# A minibinder on the active-site face of a thioredoxin

The surface covered by this binder centered on a tryptophan beside a Cys-Gly-Pro-Cys motif, the classic active site of the thioredoxin family. It extended over neighboring loops, parts of nearby helices and a tyrosine on a strand. The target was a thiol-disulfide isomerase or thioredoxin from Thermoleophilum album, or possibly one domain of it, and the binder was a 64-residue miniprotein. All structures and outcomes here were computed, and none was measured.

Target sequence: MGDGRFLNRAPSGARIALVVALTVSLSACGAGQRDATRPVPRIQQAPPPLARLYAQPSTLRPADEKSLQRTLQGLRGYPVVVNKWASWCGPCRAEFPLLREAALRLGRRVAFVGLNSEDASGPARSFLREEPVPYPSLRDGDGALARSLGIERVFPATVFFDRRGRRTHVKYGPYRTLAELLSDVERYAL

Starting binder: MSKLFRELVNSPAMRRLRREMKRKYPNLEFDEDGGIVLNDESQIEVDIEYQNKFKKEYEKYRRR

A model of the two together, with the target as the first chain:
Amino acid sequence: MGDGRFLNRAPSGARIALVVALTVSLSACGAGQRDATRPVPRIQQAPPPLARLYAQPSTLRPADEKSLQRTLQGLRGYPVVVNKWASWCGPCRAEFPLLREAALRLGRRVAFVGLNSEDASGPARSFLREEPVPYPSLRDGDGALARSLGIERVFPATVFFDRRGRRTHVKYGPYRTLAELLSDVERYAL
Amino acid sequence: MSKLFRELVNSPAMRRLRREMKRKYPNLEFDEDGGIVLNDESQIEVDIEYQNKFKKEYEKYRRR
């Protein structure tokens, strides 16, 4: 007279299948939303000069040649990576995720600074909202700062300074992989 | 903004510009983001020419 009270235990497998389908759907939807709503990443536990540099991440700061030199002088003791970019520059935009990740990994040991060059401020700020970075960018609307660093002609360009403030390397054009970028930081900055 | 930027990169005007550049400099390679792949430093002057033209097209597109 058992009415099969144990017959209802069998459907456990159906629950596993539902979970798999849901995870695939969420992954596809999440990629687009993560790009649109990405929070500004932050470098934590940096030494005081680097913590001051990173106090207002993903911003455009007014700058001229004097304030650029004061910024670099204040960073003595640390290697510096300066990345020249513009919102109209496709290769600049494509490499930004690599710079963000490198800065998150190494920003406590290496100063990362953007240089927004030959660009309009509105589009540049819009790009920084789309692709936030844990470091500030110096505003270089007329390209004078890029010229003073010897990188005025090519977008993007990344210039490396050692902890004594000596320029050790310039990368013309974009980094294509994180490994390529991290290798240059190790070789020319650290 | 990245969707609109990719529309510009793939636009007829930008495809025409890249064809013109490749006719003038047959060894040029372009990446998916509309930039020249710099294989050596001799291509820097060519890249400057291309980026100036690309920037002008971007500025027109942004004003629409």

In the starting model, Phe5 on the binder's first helix lay against the target's Trp88, Gly90 and Arg93. The binder's third helix ran across the site, from Ile44 near the target's Val154 and Tyr172, through Gln51, Lys55 and Tyr58 beside Trp88, to Arg62 at the target's Pro123. Each trial was compared with the parent sequence, meaning the best design up to that point.

## The N-terminal end and the face around Trp88

Trial 1 put lysine in place of the binder's Phe5, and predicted affinity fell sharply. The phenyl ring had touched the target's Trp88, Gly90 and Arg93, whereas the lysine variant could not be placed on the target with confidence. Glycine leaves backbone exposed for a flat ring to cover. A flexible, positively charged chain probably covered it poorly and may also have been repelled by Arg93.

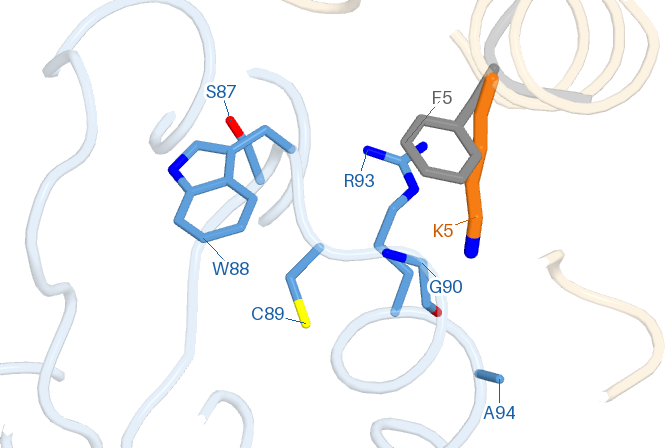
Lysine in place of Phe5, laid onto the parent's pose near Trp88, Gly90 and Arg93, with the old side chain gray, the new one orange and target residues blue. Here and below, any dashes link polar atoms that lie close in one sampled model; some don't hold up in repeat predictions, and the text doesn't count them.

In trial 2, arginine in place of Leu4 made computed binding go up. Neither side chain kept a lasting contact with the target, so the contacts did not explain the gain. Arginine may simply have suited an exposed helical position better. The mutation was carried forward.

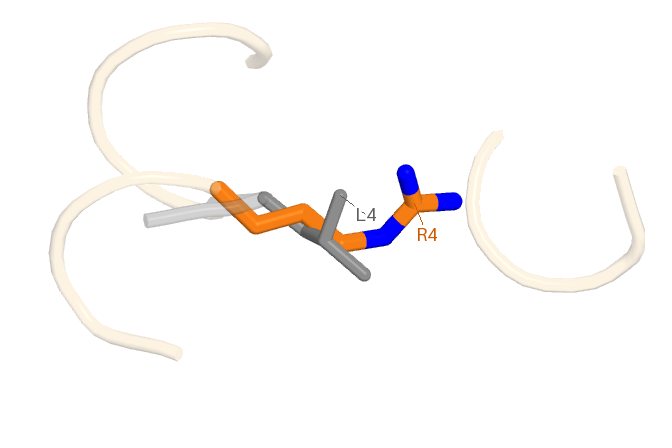
Arginine in place of Leu4, with no target residue near enough to be drawn.

Phenylalanine in place of Tyr58, in trial 3, was predicted to be harmless but no improvement. The tyrosine had hydrogen-bonded to the target's Ser87 and rested against Trp88. Phenylalanine lost that bond but touched Ser87, Trp88 and Pro123, suggesting that ring contact could make up for the hydroxyl. The parent sequence kept its tyrosine.

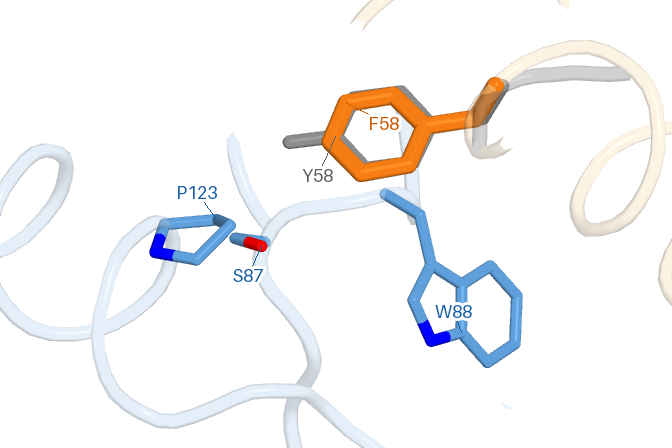
Phenylalanine in place of Tyr58, beside the target's Ser87, Trp88 and Pro123.

Trial 4 tried histidine in place of Phe5, which the calculation strongly disfavored. No reliable binding arrangement emerged to replace the one with phenylalanine against Trp88, Gly90 and Arg93. Histidine is flat and aromatic but smaller and more polar, so a ring alone was apparently not enough. Phe5 stayed.

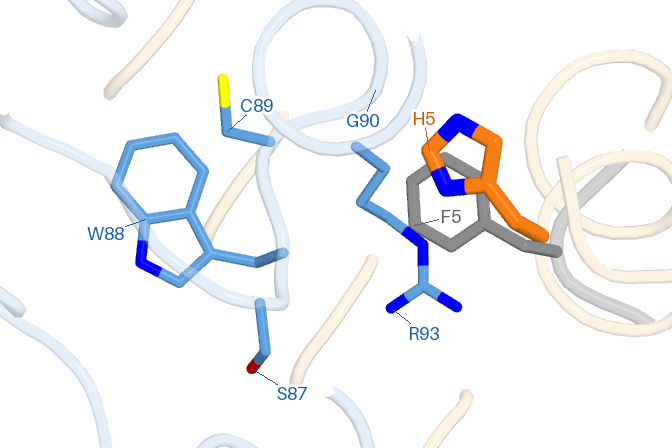
Histidine in place of Phe5, laid onto the parent's pose near the target's Trp88, Gly90 and Arg93.

Trial 5 combined glutamine in place of Phe5 with histidine in place of Asp33, and computed binding dropped steeply. The parent's Asp33, in a loop, had touched the target's Ala94, but the variant's position was too uncertain to assign new contacts. Losing the phenyl ring was a plausible cause, given the earlier trials, although the two mutations could not be separated. Both were dropped.

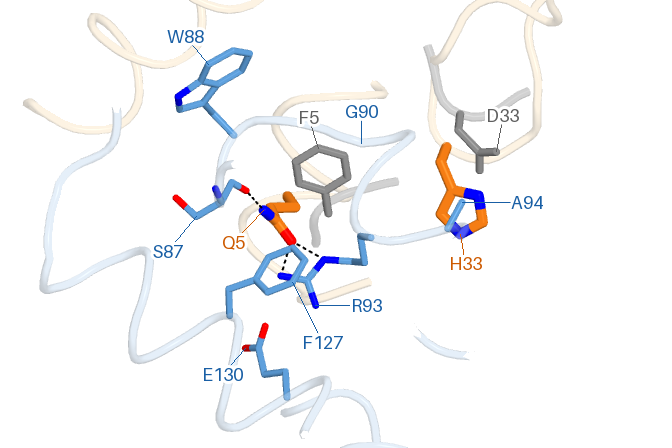
Glutamine in place of Phe5 and histidine in place of Asp33, with target residues including Trp88, Gly90, Arg93 and Ala94.

Arginine in place of Met1 and leucine in place of Phe5, paired in trial 6, were predicted to be very harmful. Met1 had only grazed the target's Arg93 and Glu130, and the variant yielded no dependable model of the complex. Leucine is hydrophobic but lacks a broad, flat face, which may have mattered against Trp88 and Gly90. The arginine's share was unknown, and the pair was rejected.

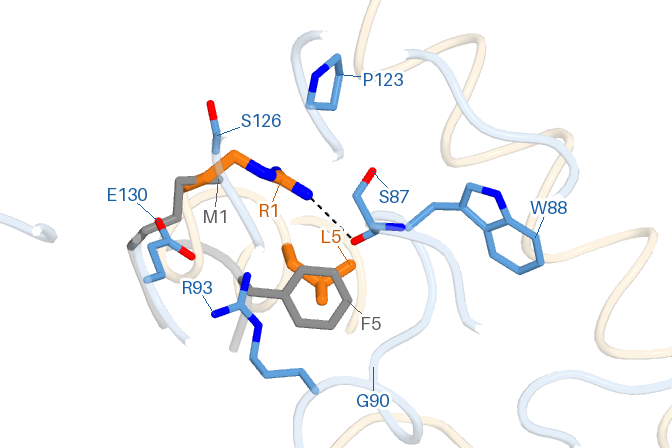
Leucine in place of Phe5 and arginine in place of Met1, with target residues including Trp88, Gly90, Arg93 and Glu130.

## The patch at Val154 and Tyr172

Trial 7 paired arginine in place of Met1 with aspartate in place of Ile44, and predicted affinity fell a long way. Ile44 had nestled against the target's Val154 and Tyr172, while the variant had no trustworthy placement. Burying a carboxylate against such side chains costs it its surrounding water, a likely penalty here. Arginine at position 1 was never tested alone, however, so the cause remained open. Neither mutation was kept.

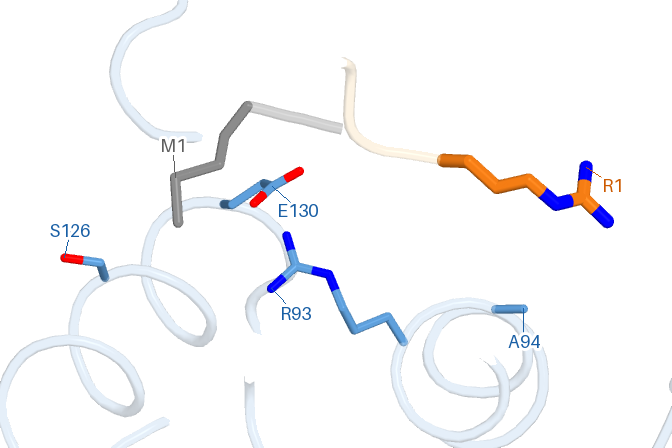
Arginine in place of Met1, laid onto the parent's pose near the target's Arg93, Ala94, Ser126 and Glu130.

In trial 8, the calculation favored leucine in place of Ile44 together with alanine in place of Ile48. Leucine kept the contacts with Val154 and Tyr172, while alanine only brushed the target's Arg153, which Ile48 had leaned on. The pair may have let the helix sit more comfortably, and both residues favor helices more than isoleucine does. Neither could be credited alone, and both entered the parent sequence.

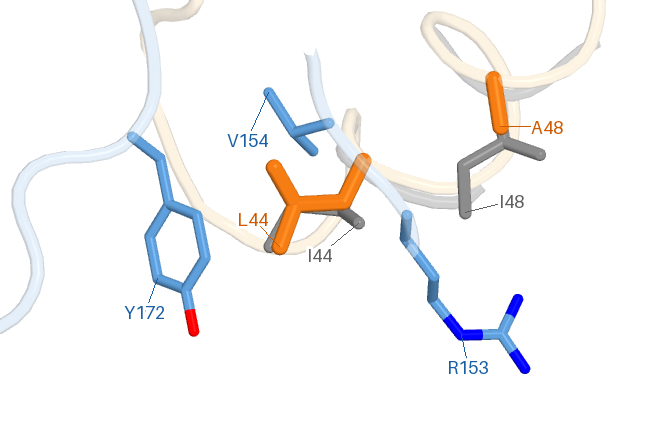
Leucine in place of Ile44 and alanine in place of Ile48, near the target's Arg153, Val154 and Tyr172.

With isoleucine in place of Asp47, in trial 9, computed binding went up greatly. The aspartate had made only glancing contact with the target's Val154 and Phe155, whereas isoleucine settled against Val154. The binder's Leu38 and Glu41 also gained contacts with Tyr172. Replacing a charge beside a nonpolar patch with a branched hydrocarbon probably helped this whole end of the interface close up. The mutation was carried forward.

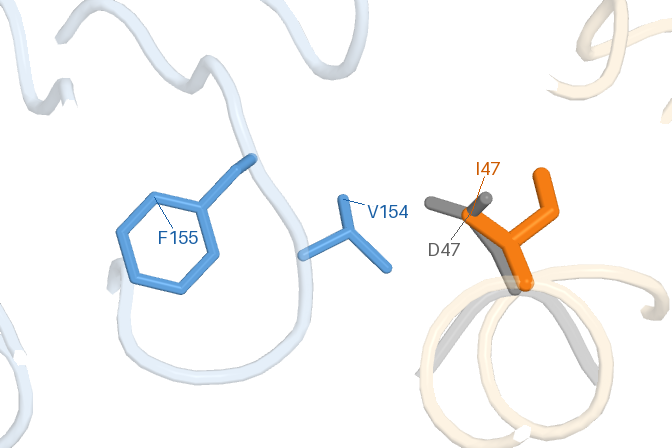
Isoleucine in place of Asp47, beside the target's Val154 and Phe155.

## Trp88 and its neighbors

Trial 10 introduced valine in place of Phe5 and lysine in place of Leu38, and the pair was heavily disfavored by the calculation. Valine reached Trp88 but not Gly90 or Arg93. Lysine gave up leucine's contact with Tyr172 and only skimmed the target's Arg176.

The binder appeared to shift. Its Val37 formed a backbone hydrogen bond with Arg176, Asn39 met Pro174 and Phe54 met Trp88, while Met1, Asp33 and Gln51 lost contacts with Gly90, Ala94 and Trp88, respectively. The new contacts evidently did not repay the losses, and both mutations were discarded.

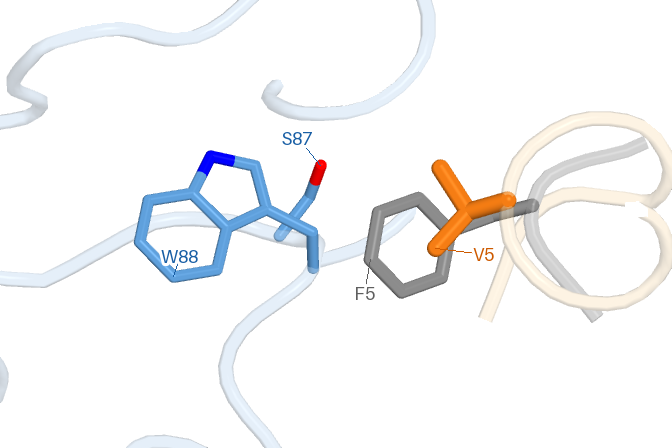
Valine in place of Phe5 near the target's Ser87 and Trp88, with the old binder laid onto the new pose.

Predicted affinity plunged in trial 11, with valine in place of Gln51. Glutamine had lain against the target's Trp88 and Phe155 and hydrogen-bonded to the backbone of Phe155. The valine variant could not be docked with any certainty. Valine is shorter and cannot form that bond, so it likely left a backbone group without a partner. Gln51 was retained.

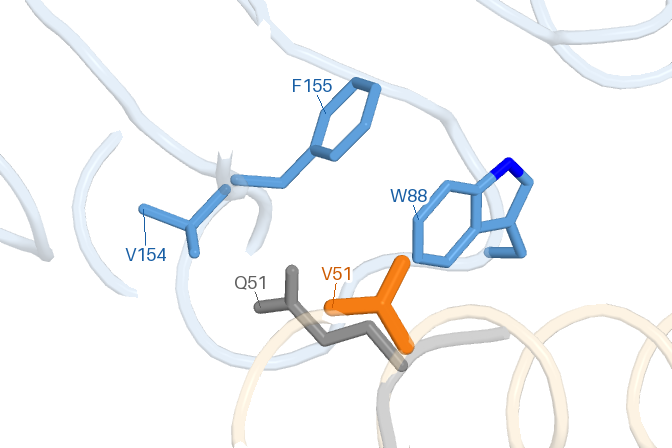
Valine in place of Gln51, laid onto the parent's pose near the target's Trp88, Val154 and Phe155.

## The third helix and the loops on either side

Trial 12 brought proline in place of Val46 and glutamine in place of Arg64, and computed binding was essentially unchanged. Neither position engaged the target consistently, before or after. Elsewhere, the Glu41 contact with Tyr172 and the Tyr58 hydrogen bond to Ser87 disappeared. Proline often disturbs a helix, but no clear cost appeared here. The parent sequence stood.

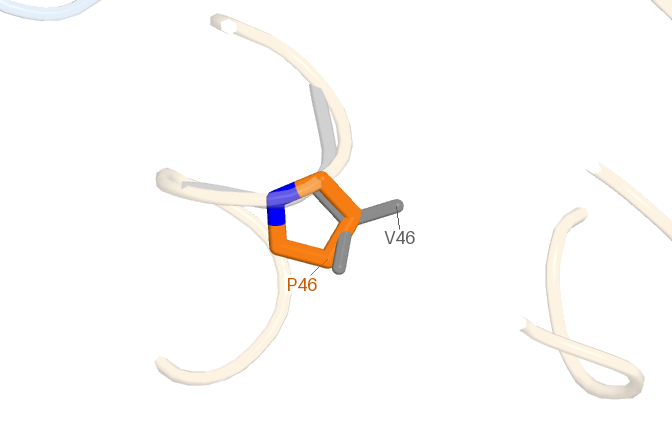
Proline in place of Val46, with no target residue within drawing range.

Glutamate in place of Val37, in trial 13, was predicted to be neutral. Valine had made no persistent target contact, while glutamate formed a salt bridge with the target's Arg176, and Glu41 lost touch with Tyr172. Exposed salt bridges often add little because water competes for both charges, which may have applied here. The mutation was not adopted.

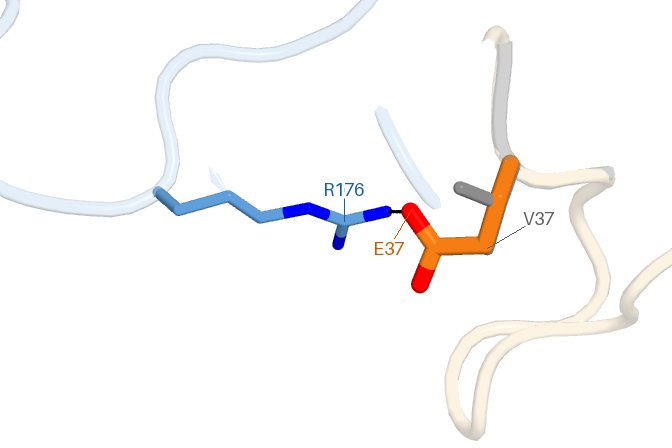
Glutamate in place of Val37, beside the target's Arg176.

## The Ser87 side of the site

Trial 14 put phenylalanine in place of Tyr58 in the current parent sequence, and predicted affinity held about level. The ring stayed against Trp88 and Pro123 and traded its hydrogen bond to Ser87 for simple contact. The binder's Glu45 also gained a salt bridge with Arg153. As in trial 3, the hydroxyl seemed dispensable, but removing it earned nothing and tyrosine stayed.

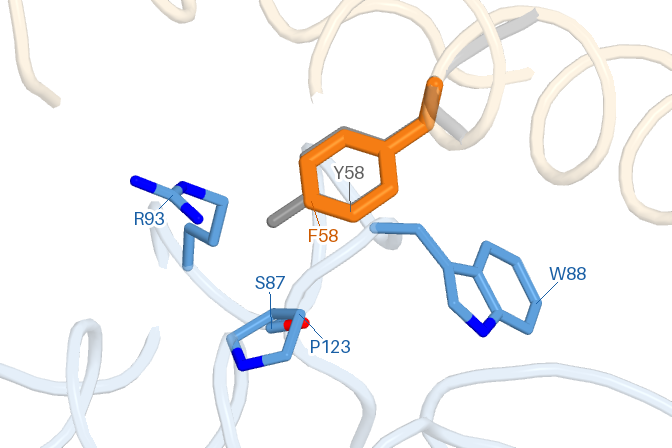
Phenylalanine in place of Tyr58, with the target's Ser87, Trp88, Arg93 and Pro123.

In trial 15, isoleucine in place of Phe5 and glutamate in place of Tyr58 sent computed binding far down. Both new residues touched only Trp88, so position 5 lost Gly90 and Arg93, and position 58 lost Ser87 and Pro123. The binder's Phe54 gained contact with Trp88, and Lys55 formed a salt bridge with Glu118. However, Met1 left Gly90, Ser2 lost its backbone hydrogen bond to Glu130, and Glu41 left Tyr172. Removing two rings probably loosened the fit, though their separate effects were unknown. The pair was rejected.

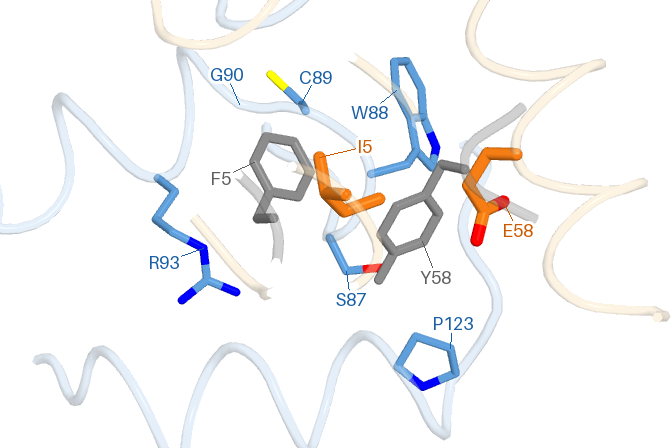
Isoleucine in place of Phe5 and glutamate in place of Tyr58, with target residues including Ser87, Trp88, Gly90, Arg93 and Pro123.

## The whole interface

The best design came from trial 9. It carried arginine in place of Leu4, leucine in place of Ile44, isoleucine in place of Asp47 and alanine in place of Ile48. Its predicted binding was far better than that of the starting design, and its interface was modelled with confidence.

Final binder: MSKRFRELVNSPAMRRLRREMKRKYPNLEFDEDGGIVLNDESQLEVIAEYQNKFKKEYEKYRRR

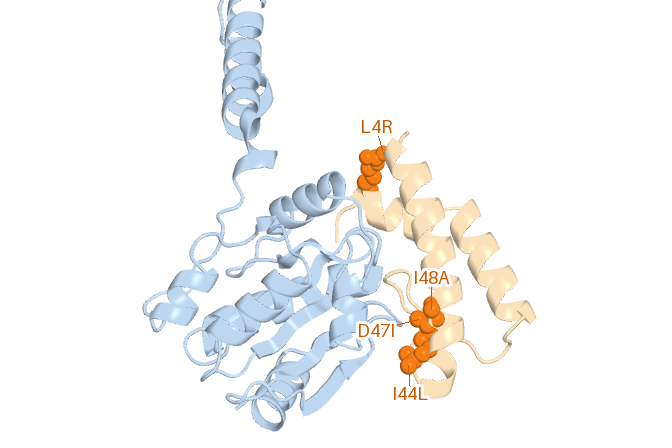
The final complex, with the target pale blue, the binder pale orange and the side chains that differ from the start as orange spheres.

Around the target's Trp88, the predictions favored a large, nonpolar aromatic ring at binder position 5, reaching Gly90 and Arg93 as well. They also favored glutamine at 51, with the length and polarity to bond to the Phe155 backbone. Tyrosine and phenylalanine served equally at 58.

At the target's Val154 and Tyr172, the predictions favored hydrophobic side chains, above all isoleucine at 47. Leucine at 44 was favored in combination with alanine at 48, and Leu38 added contact with Tyr172. Away from the interface, arginine was preferred to leucine at 4.

The calculations argued against replacing Phe5, since every variant lacking it fared far worse, although only lysine and histidine were tested alone. They also argued against a short nonpolar residue at 51 and against acidic residues facing Val154, clearly at 47 and tentatively at 44. An added salt bridge to Arg176 brought no predicted gain, whereas covering the nonpolar patch at Val154 brought the largest.